Designing an antibody Fv against a DUF1273 domain-containing protein

The target, a DUF1273 domain-containing protein from Eubacteriales: MNQYACAITGHRPTRFCFGYNEEDPLCQKLKECLLEQFRILHDEKFVRTFFVGGALGVDMWAGEQLLTLRAQTGYEDIKIIVVVPFIGYDSKWPDQSKHRLKKLIQNANDSIVISHSADVSSYKKKELLYGRSCRVHHRCV

The starting antibody Fv: VH: EVQLVQSGGDLVQPGGSLRLSCAVSGFKVSDYTMTWVRQAPGRGLEWVSLITHSGRTDYADSVKGRFTISRDNSKNTLYLQMNSLRVEDTAVYYCARQSYLAAAGYIMTYWGQGTLVTVSS VL: DIQMTQSPSALSASVGDRVTITCQASQDIKIFLNWYQQKPGKAPKLLIYDADTLQTGVPSRFSGGGSGTDFTFTISSLQPEDIATYYCHQSFRRPETFGQGTKVELK

Modelled complex:
């Protein structure tokens, strides 16, 4: 069965003027933008599988917006796959951030650990697992 | 400081109309999803309507076609136009600002003080 | 629509008591369960979201738990300012729905 998939990548919080302040209206607009772009990809481009990184920032926000969208009627067929670069990726994060990643992974369809070490080239191999019918990359800037 | 200040509640007869206002300060009404929630006397809370920052709207089935959510960005004010009012629309109406929180999606984090709408003959 | 059923509808407790409120969803809502406090004449106030995450500024005596259809809300040591009605709320699917409320009173 051919399947359309999308991989999401984006900036860490420190690359934005609002930093870690997610209540900032620019961050709220970015999260709404992510949600609406995923809705468009689902409805118009027939994307069903979404790969997100586990990093804080756009990766985390994208994963969380996908959880929100998948809960809505007509979007239950969304598959969310969290791609973590290596075991212990979050080991030095504050406890609240570790909990956040754990909740995302627990509520996703699957998670993938690329290697025992930080080998970023493995992300490209996972992106090539998309179906032959269509491959869609999405960035919110 | 974030504030949502409501006005426009009244006693009206069935079939009447009323417009509720929610004047906000500390943020732009256009920057967030805004929501109306109501609470009938002695009853629980009921979601009524929302408007996203992009202007997309949604309504509970019980009010669809009768109520219209809108905003005026120049006055920084959210509105709920209520037409063809029924006795069962009697409630305290709250406006709220939503924030996207983690996996929960959008949650009502700041609320107005509420305004009473009474529909009776 | 997803029905949310709270238990009990009311309770009386003394200062210092542990208070537990349960909430049952009519279908699986994953962790999309939130708790609000409402004092008489006031708007609801968010206490807990994602089943177990405390909102900023909420005292640590409040906690939540559960997933799927069965959820709990706990006040570890009741204080006089905790006298209120507590509502569970599902944000899983529109229309968003609330439990009927649990009124907490002092003995």
């Amino acid at each position: 069965m051919n399947q359309y998939a999308c991989a999401i990548t984006g900036h860490r919080p420190t690359r934005f003027c609002f930093g870690y302040n997610e209540e900032d209206p620019l961050c709220q607009k970015l999260k709404e933008c992510l949600l609406e772009q995923f809705r468009i990809l689902h409805d118009e481009k027939f994307v069903r599988t979404f790969f997100v990184g586990g990093a804080l920032g756009v990766d985390m926000w994208a994963g969380e917006q996908l959880l929100t969208l998948r809960a809505q009627t007509g979007y239950e067929d969304i598959k969310i796959i969290v791609v973590v670069p290596f075991i212990g990726y979050d080991s030095k994060w504050p406890d609240q951030s570790k909990h956040r990643l754990k909740k995302l992974i627990q509520n996703a369809n699957d998670s993938i650990v690329i290697s025992h070490s930080a080998d970023v080239s493995s992300y490209k191999k996972k992106e090539l697992l998309y179906g032959r019918s269509c491959r869609v990359h999405h960035r919110c800037v | 400081e974030v504030q949502l200040v409501q006005s426009g509640g009244d006693l009206v007869q069935p079939g009447g109309s009323l417009r509720l206002s929610c004047a906000v300060s500390g943020f732009k009404v256009s920057d967030y999803t805004m929501t109306w929630v109501r609470q009938a006397p002695g009853r629980g809370l009921e979601w009524v309507s929302l408007i996203t920052h992009s202007g997309r709207t949604d309504y509970a089935d019980s009010v669809k076609g009768r109520f219209t959510i809108s905003r005026d960005n120049s006055k920084n004010t959210l509105y709920l136009q209520m037409n063809s009012l029924r006795v069962e629309d009697t409630a305290v109406y709250y406006c709220a600002r939503q924030s996207y929180l983690a996996a929960a999606g959008y949650i009502m984090t700041y609320w107005g003080q509420g305004t009473l709408v009474t529909v009776s003959s | 629509d997803i029905q949310m059923t709270q238990s009990p509808s009311a309770l009386s407790a003394s200062v210092g008591d542990r208070v537990t409120i349960t909430c049952q969803a009519s279908q699986d809502i994953k962790i999309f369960l939130n708790w609000y406090q409402q004092k008489p004449g006031k708007a609801p106030k968010l206490l807990i979201y994602d089943a177990d995450t405390l909102q900023t500024g909420v005292p640590s005596r409040f906690s939540g738990g559960g997933s799927g259809t069965d959820f709990t809300f706990t006040i570890s040591s009741l204080q006089p300012e905790d006298i209120a009605t507590y509502y569970c709320h599902q944000s899983f699917r529109r229309p968003e729905t609330f439990g009927q409320g649990t009124k907490v009173e002092l003995k």

Heavy-chain residues carry H:, light-chain residues carry L:, and unprefixed residues belong to the target. Numbering runs sequentially along each chain. All structures and binding effects were computed, not measured.

The site was mostly helical. In the starting model, H:Tyr100 of CDR-H3 lay against Gln28, Lys31, Glu32, Leu35 and Gln65, with H:His53 nearby on Lys29 and Glu32. Salt bridges joined H:Asp31 to Lys29, H:Arg56 to Glu36 and H:Arg97 to Glu23. The light chain reached Leu67, Glu76, Lys103 and Asn107.

Round 1. Judged against the starting design, replacing H:His53 with Tyr, H:Arg56 with Trp and H:Tyr100 with Ser greatly diminished predicted binding. No reliable complex emerged. Serine cannot span the surface that tyrosine covered, and tryptophan cannot form the salt bridge to Glu36, so either may have contributed. All three replacements were dropped.

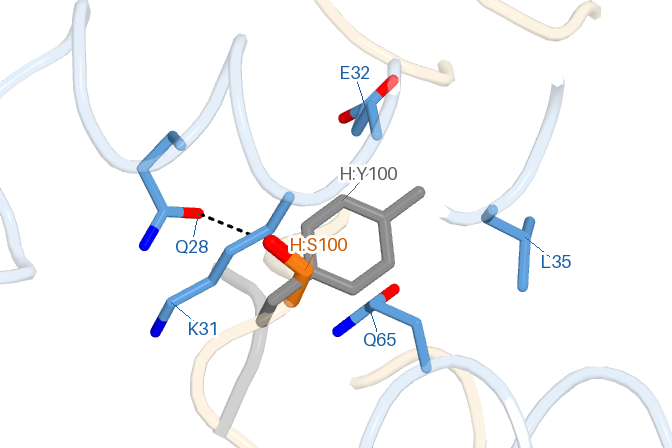
H:Tyr100 to Ser beside Gln28, Lys31, Glu32, Leu35 and Gln65, with the old side chain gray, the new one orange and target residues blue. Each close-up shows one of several predicted models, with close polar atoms joined by dashes; the description keeps to bonds found in a majority of the models.

Round 2. Once H:His53 to Phe, H:Ala102 to Gly and L:Phe92 to Val were made, the predicted interaction was strengthened. H:Phe53 stayed on Lys29 and Glu32, while L:Val92 settled against Ala71, which the larger ring had only grazed. H:Gly102 made little contact, but its neighbor H:Ala103 now met Glu64 and Leu67 and formed a backbone hydrogen bond to Thr68. Glycine's flexibility may have let the loop sit closer, though no replacement was tested alone. This became the best design so far.

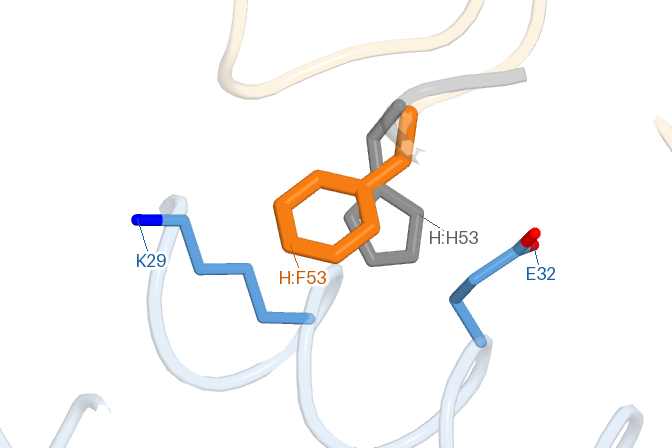
H:His53 to Phe, with Lys29 and Glu32.

Round 3. For predicted binding, H:Gln98 to Val with H:Tyr100 to Phe was essentially inconsequential. H:Val98 merely brushed Gln28. H:Phe100 kept the backbone hydrogen bonds to Gln28 and Lys31 and most of the packing, but lost touch with Gln65. Hydrogen bonds to Glu32 from both H:Tyr100 and H:Tyr106 disappeared, suggesting that neither was essential. The pair was not kept.

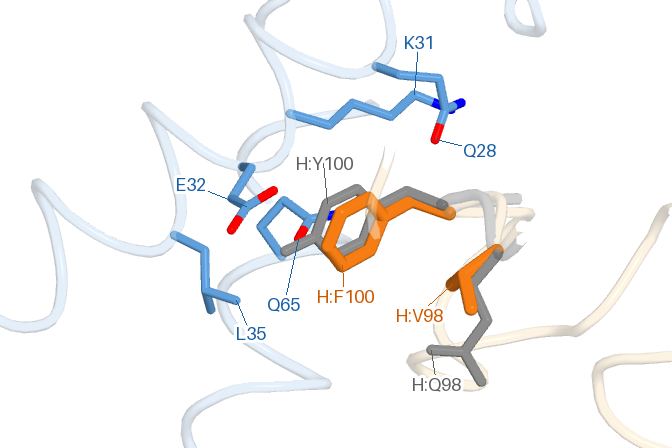
H:Tyr100 to Phe and H:Gln98 to Val, with Gln28, Lys31, Glu32, Leu35 and Gln65.

Round 4. Against the best design so far, H:Tyr106 to His with L:Arg93 to Val diminished predicted binding. The shorter histidine gave up the hydrogen bond to Glu32, and valine, lacking a polar side chain, lost arginine's hydrogen bond to the Ala71 backbone. Given round 3, the arginine seemed the likelier loss. Both replacements were discarded.

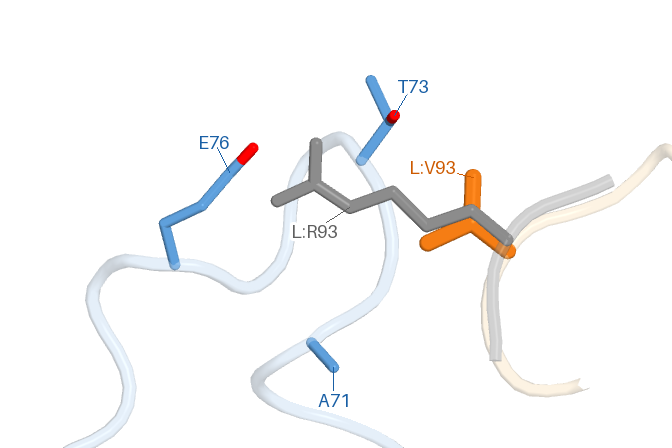
L:Arg93 to Val, with Ala71, Thr73 and Glu76.

Round 5. Once H:Ala104 to Val and H:Gly105 to Arg were made, the modelled interaction was undermined. Both original residues had lightly touched Thr68. Valine made no lasting contact, while arginine paired with Glu32 and lay against Leu35 and Thr68. Meanwhile, H:Tyr100 lost Leu35, H:Tyr106 lost its bond to Glu32, and H:Arg56 lost its bridge to Glu36. The long newcomer apparently displaced existing contacts, and neither replacement stayed.

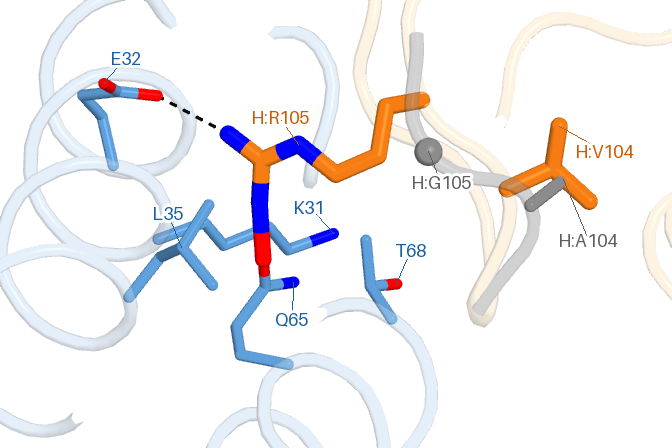
H:Gly105 to Arg and H:Ala104 to Val, with Glu32, Leu35 and Thr68.

Round 6. For predicted binding, combining H:Tyr100 to Val, H:Gly102 to Asn and L:Arg93 to Val was harmful. H:Val100 kept the backbone hydrogen bonds, but its packing shrank to Lys31 alone. The bond from L:Arg93 to Ala71 and the bridge from H:Arg56 to Glu36 also vanished. H:Asn102 hydrogen-bonded to the target's Arg100, and H:Tyr106 leaned onto Glu32, but these gains seemed too small to compensate. The set was dropped.

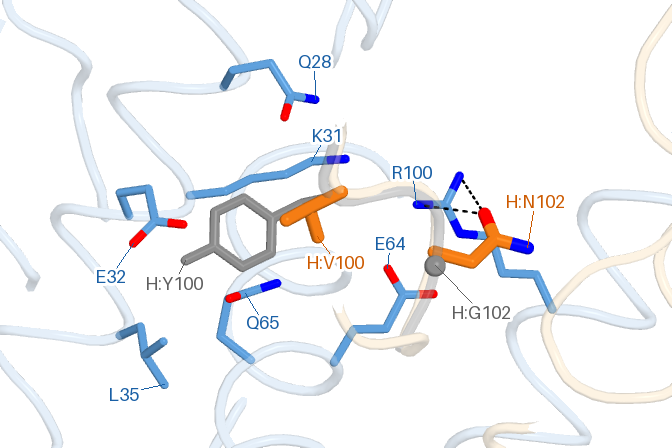
H:Tyr100 to Val and H:Gly102 to Asn, with Lys31, Leu35, Gln65 and the target's Arg100.

Round 7. Compared with the best design so far, H:Ser54 to Tyr with L:Asp50 to Glu lowered predicted binding. Tyrosine rested on Glu32, which serine had only skimmed. Glutamate kept the backbone hydrogen bond to Lys103 and added a salt bridge to it, but also brought its negative charge near Glu64. That repulsion may have outweighed the gains. Neither replacement was retained.

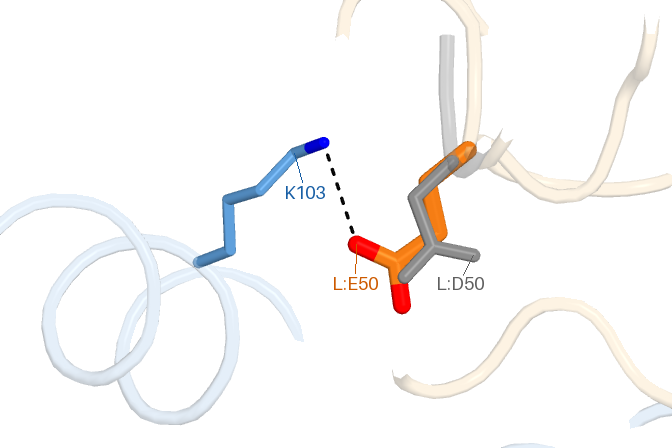
L:Asp50 to Glu, with Lys103.

Round 8. With H:Ala104 to Glu and L:Asp50 to Glu in place, the predicted interaction was severely undermined. No dependable binding mode remained to inspect. Since L:Glu50 had still allowed a complex in round 7, suspicion fell on H:Glu104, which put a large, charged group where a methyl had sat by Thr68. Both were set aside.

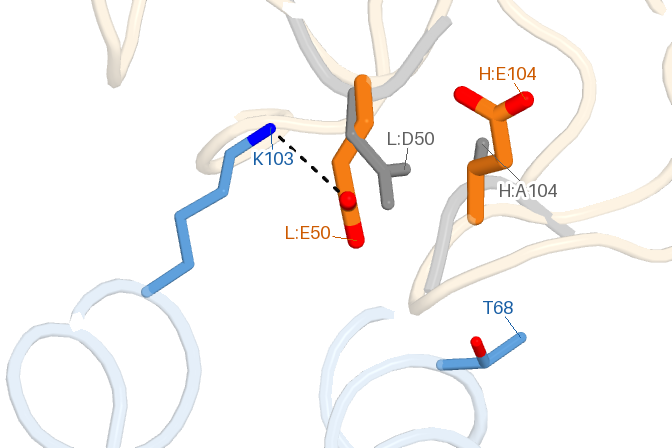
L:Asp50 to Glu and H:Ala104 to Glu, with Thr68 and Lys103.

Round 9. For predicted binding, H:Tyr100 to Phe with H:Ala104 to Ser was beneficial. Phenylalanine gave up the hydrogen bond to Glu32 and side-chain contact with Gln28, but held both backbone bonds and covered Lys31, Glu32, Leu35 and Gln65. Serine, like alanine, only grazed Thr68. Elsewhere, H:Arg56 gained a salt bridge to Glu32. Because H:Phe100 had brought no gain alongside H:Val98, its partner appeared to matter, though the contacts did not clearly show why. This became the best design so far.

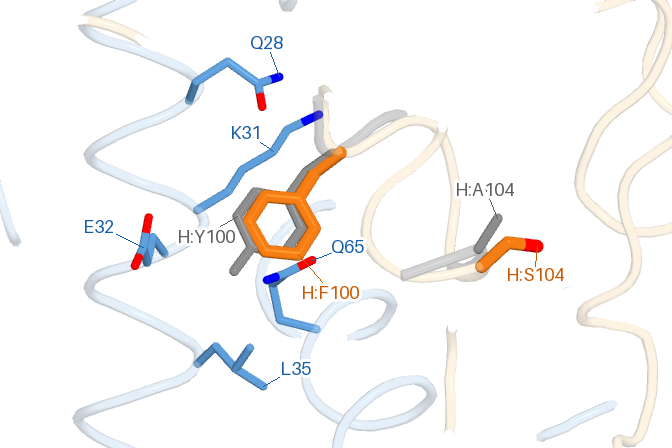
H:Tyr100 to Phe and H:Ala104 to Ser, with Lys31, Glu32, Leu35 and Gln65.

Round 10. Judged against that design, H:Tyr32 to Asp, H:Gly102 to Ser and L:Phe32 to Trp sharply diminished predicted binding. The complex could not be modelled with confidence. H:Tyr32 had hydrogen-bonded to the Glu23 backbone and rested on Pro25, and aspartate would bring a negative charge toward Glu23 and Asp24. Tryptophan may also have crowded Leu67 and Ala71, and serine may have constrained CDR-H3. All three were dropped.

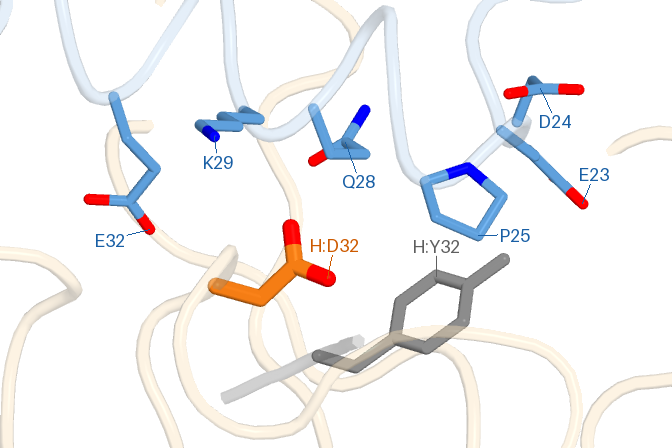
H:Tyr32 to Asp, with Glu23, Asp24, Pro25 and Gln28.

Round 11. Once H:Asp31 to Arg and L:Ile31 to Val were made, the computed interaction weakened. Arginine still touched Pro25, but reversing the charge removed the salt bridge to Lys29. The shorter valine loosened the contact with Asn107. H:Leu101 gained contact with Glu23, while H:Arg56 lost its bridge to Glu32. The losses plausibly dominated, and the pair was discarded.

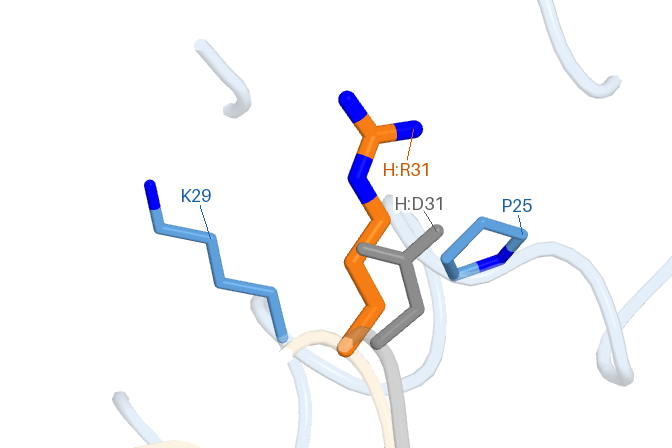
H:Asp31 to Arg, with Pro25 and Lys29.

Round 12. For predicted binding, H:Phe100 to His with H:Ser104 back to Ala was very harmful. Histidine kept the backbone bonds and hydrogen-bonded to Glu32, yet no longer reached Leu35 or Gln65. Alanine lightly touched Leu67 and Thr68, and H:Asp31 drew closer to Lys29. Since H:Ala104 had been tolerated earlier, the smaller, more polar ring was the likelier cause. Neither replacement stayed.

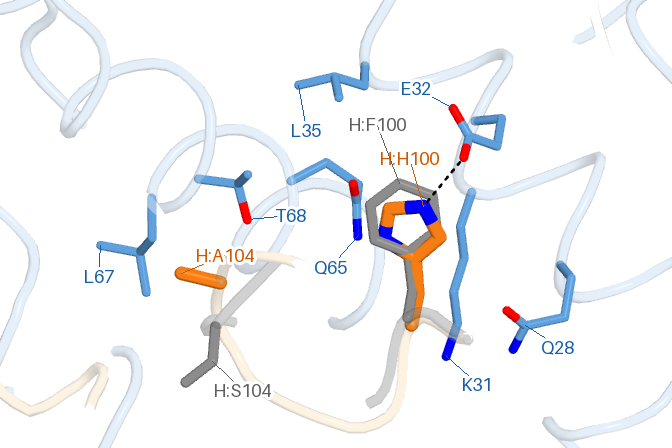
H:Phe100 to His and H:Ser104 to Ala, with Glu32, Leu35, Gln65 and Thr68.

Round 13. Against the best design so far, H:Ser99 to Ile with H:Tyr106 to Leu improved predicted binding. Isoleucine traded serine's hydrogen bond to Glu23 for packing against Glu23 and Gln28. Leucine made no stable contact, so Glu32 lost the tyrosine's hydrogen bond, as well as its bridge from H:Arg56. Covering the carbon portions of polar side chains may have been worth more than those bonds, although the two replacements were not separated. This became the best design so far.

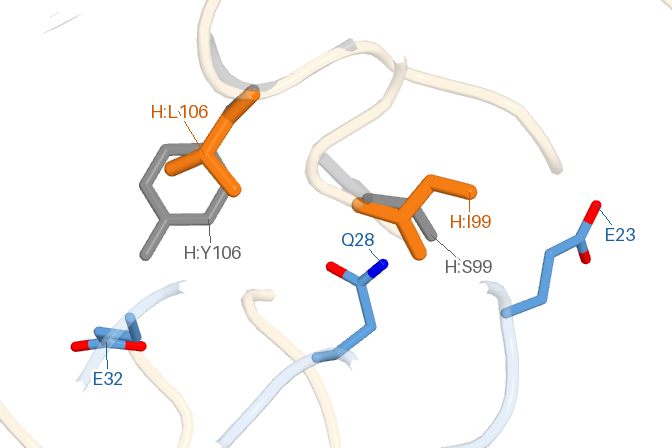
H:Ser99 to Ile and H:Tyr106 to Leu, with Glu23, Gln28 and Glu32.

Round 14. With H:Thr33 to Tyr and L:Ile29 to Val in place, the predicted interaction was roughly preserved. Neither original residue had steadily touched the target, and L:Val29 did not either. H:Tyr33 lay against Glu32 and hydrogen-bonded to it, and H:Phe53 reached Gln28, but H:Phe100 lost Leu35 and Gln65. Gains and losses seemed to cancel, and the pair was not kept.

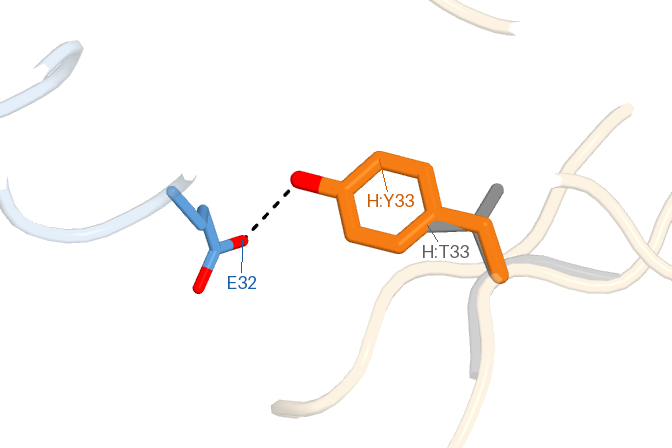
H:Thr33 to Tyr, with Glu32.

The best design overall came from round 13: VH: EVQLVQSGGDLVQPGGSLRLSCAVSGFKVSDYTMTWVRQAPGRGLEWVSLITFSGRTDYADSVKGRFTISRDNSKNTLYLQMNSLRVEDTAVYYCARQIFLGASGLIMTYWGQGTLVTVSS VL: DIQMTQSPSALSASVGDRVTITCQASQDIKIFLNWYQQKPGKAPKLLIYDADTLQTGVPSRFSGGGSGTDFTFTISSLQPEDIATYYCHQSVRRPETFGQGTKVELK

It carried H:Phe53, H:Ile99, H:Phe100, H:Gly102, H:Ser104, H:Leu106 and L:Val92. Its interface was confidently modelled, and its predicted binding was far better than that of the start.

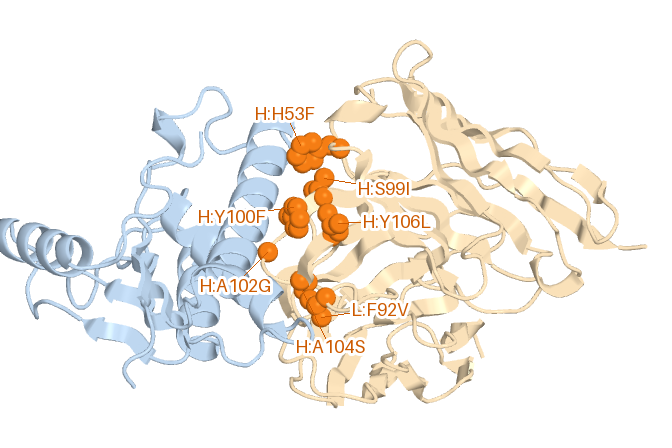
The whole final complex, with the target pale blue, the binder pale orange and side chains that differ from the start as orange spheres.

For this target, the predictions favored a large aromatic ring at H:100, Phe or Tyr, reaching Leu35 and Gln65 while its backbone bonded to Gln28 and Lys31. Designs with Ser, Val or His there all fared worse. Around it, the preferred combinations had nonpolar side chains at H:53, H:99 and L:92, and small residues from H:102 to H:105, where H:Ala103 met Glu64, Leu67 and Thr68.

The favored design also retained H:Tyr32 on Pro25, L:Phe32 on Leu67 and Ala71, and L:Ile31 on Asn107. Complementary charges ringed the site: H:Asp31 with Lys29, H:Arg97 with Glu23, L:Asp52 with Lys103 and L:Arg93 with Glu76.

Although every replacement was tested alongside others, the predictions argued against bulk or charge at H:104 and H:105, extra negative charge near Glu23 or Glu64, and positive charge facing Lys29. They also gave no reason to pursue polar bonds to Glu32 at the expense of packing against Leu35.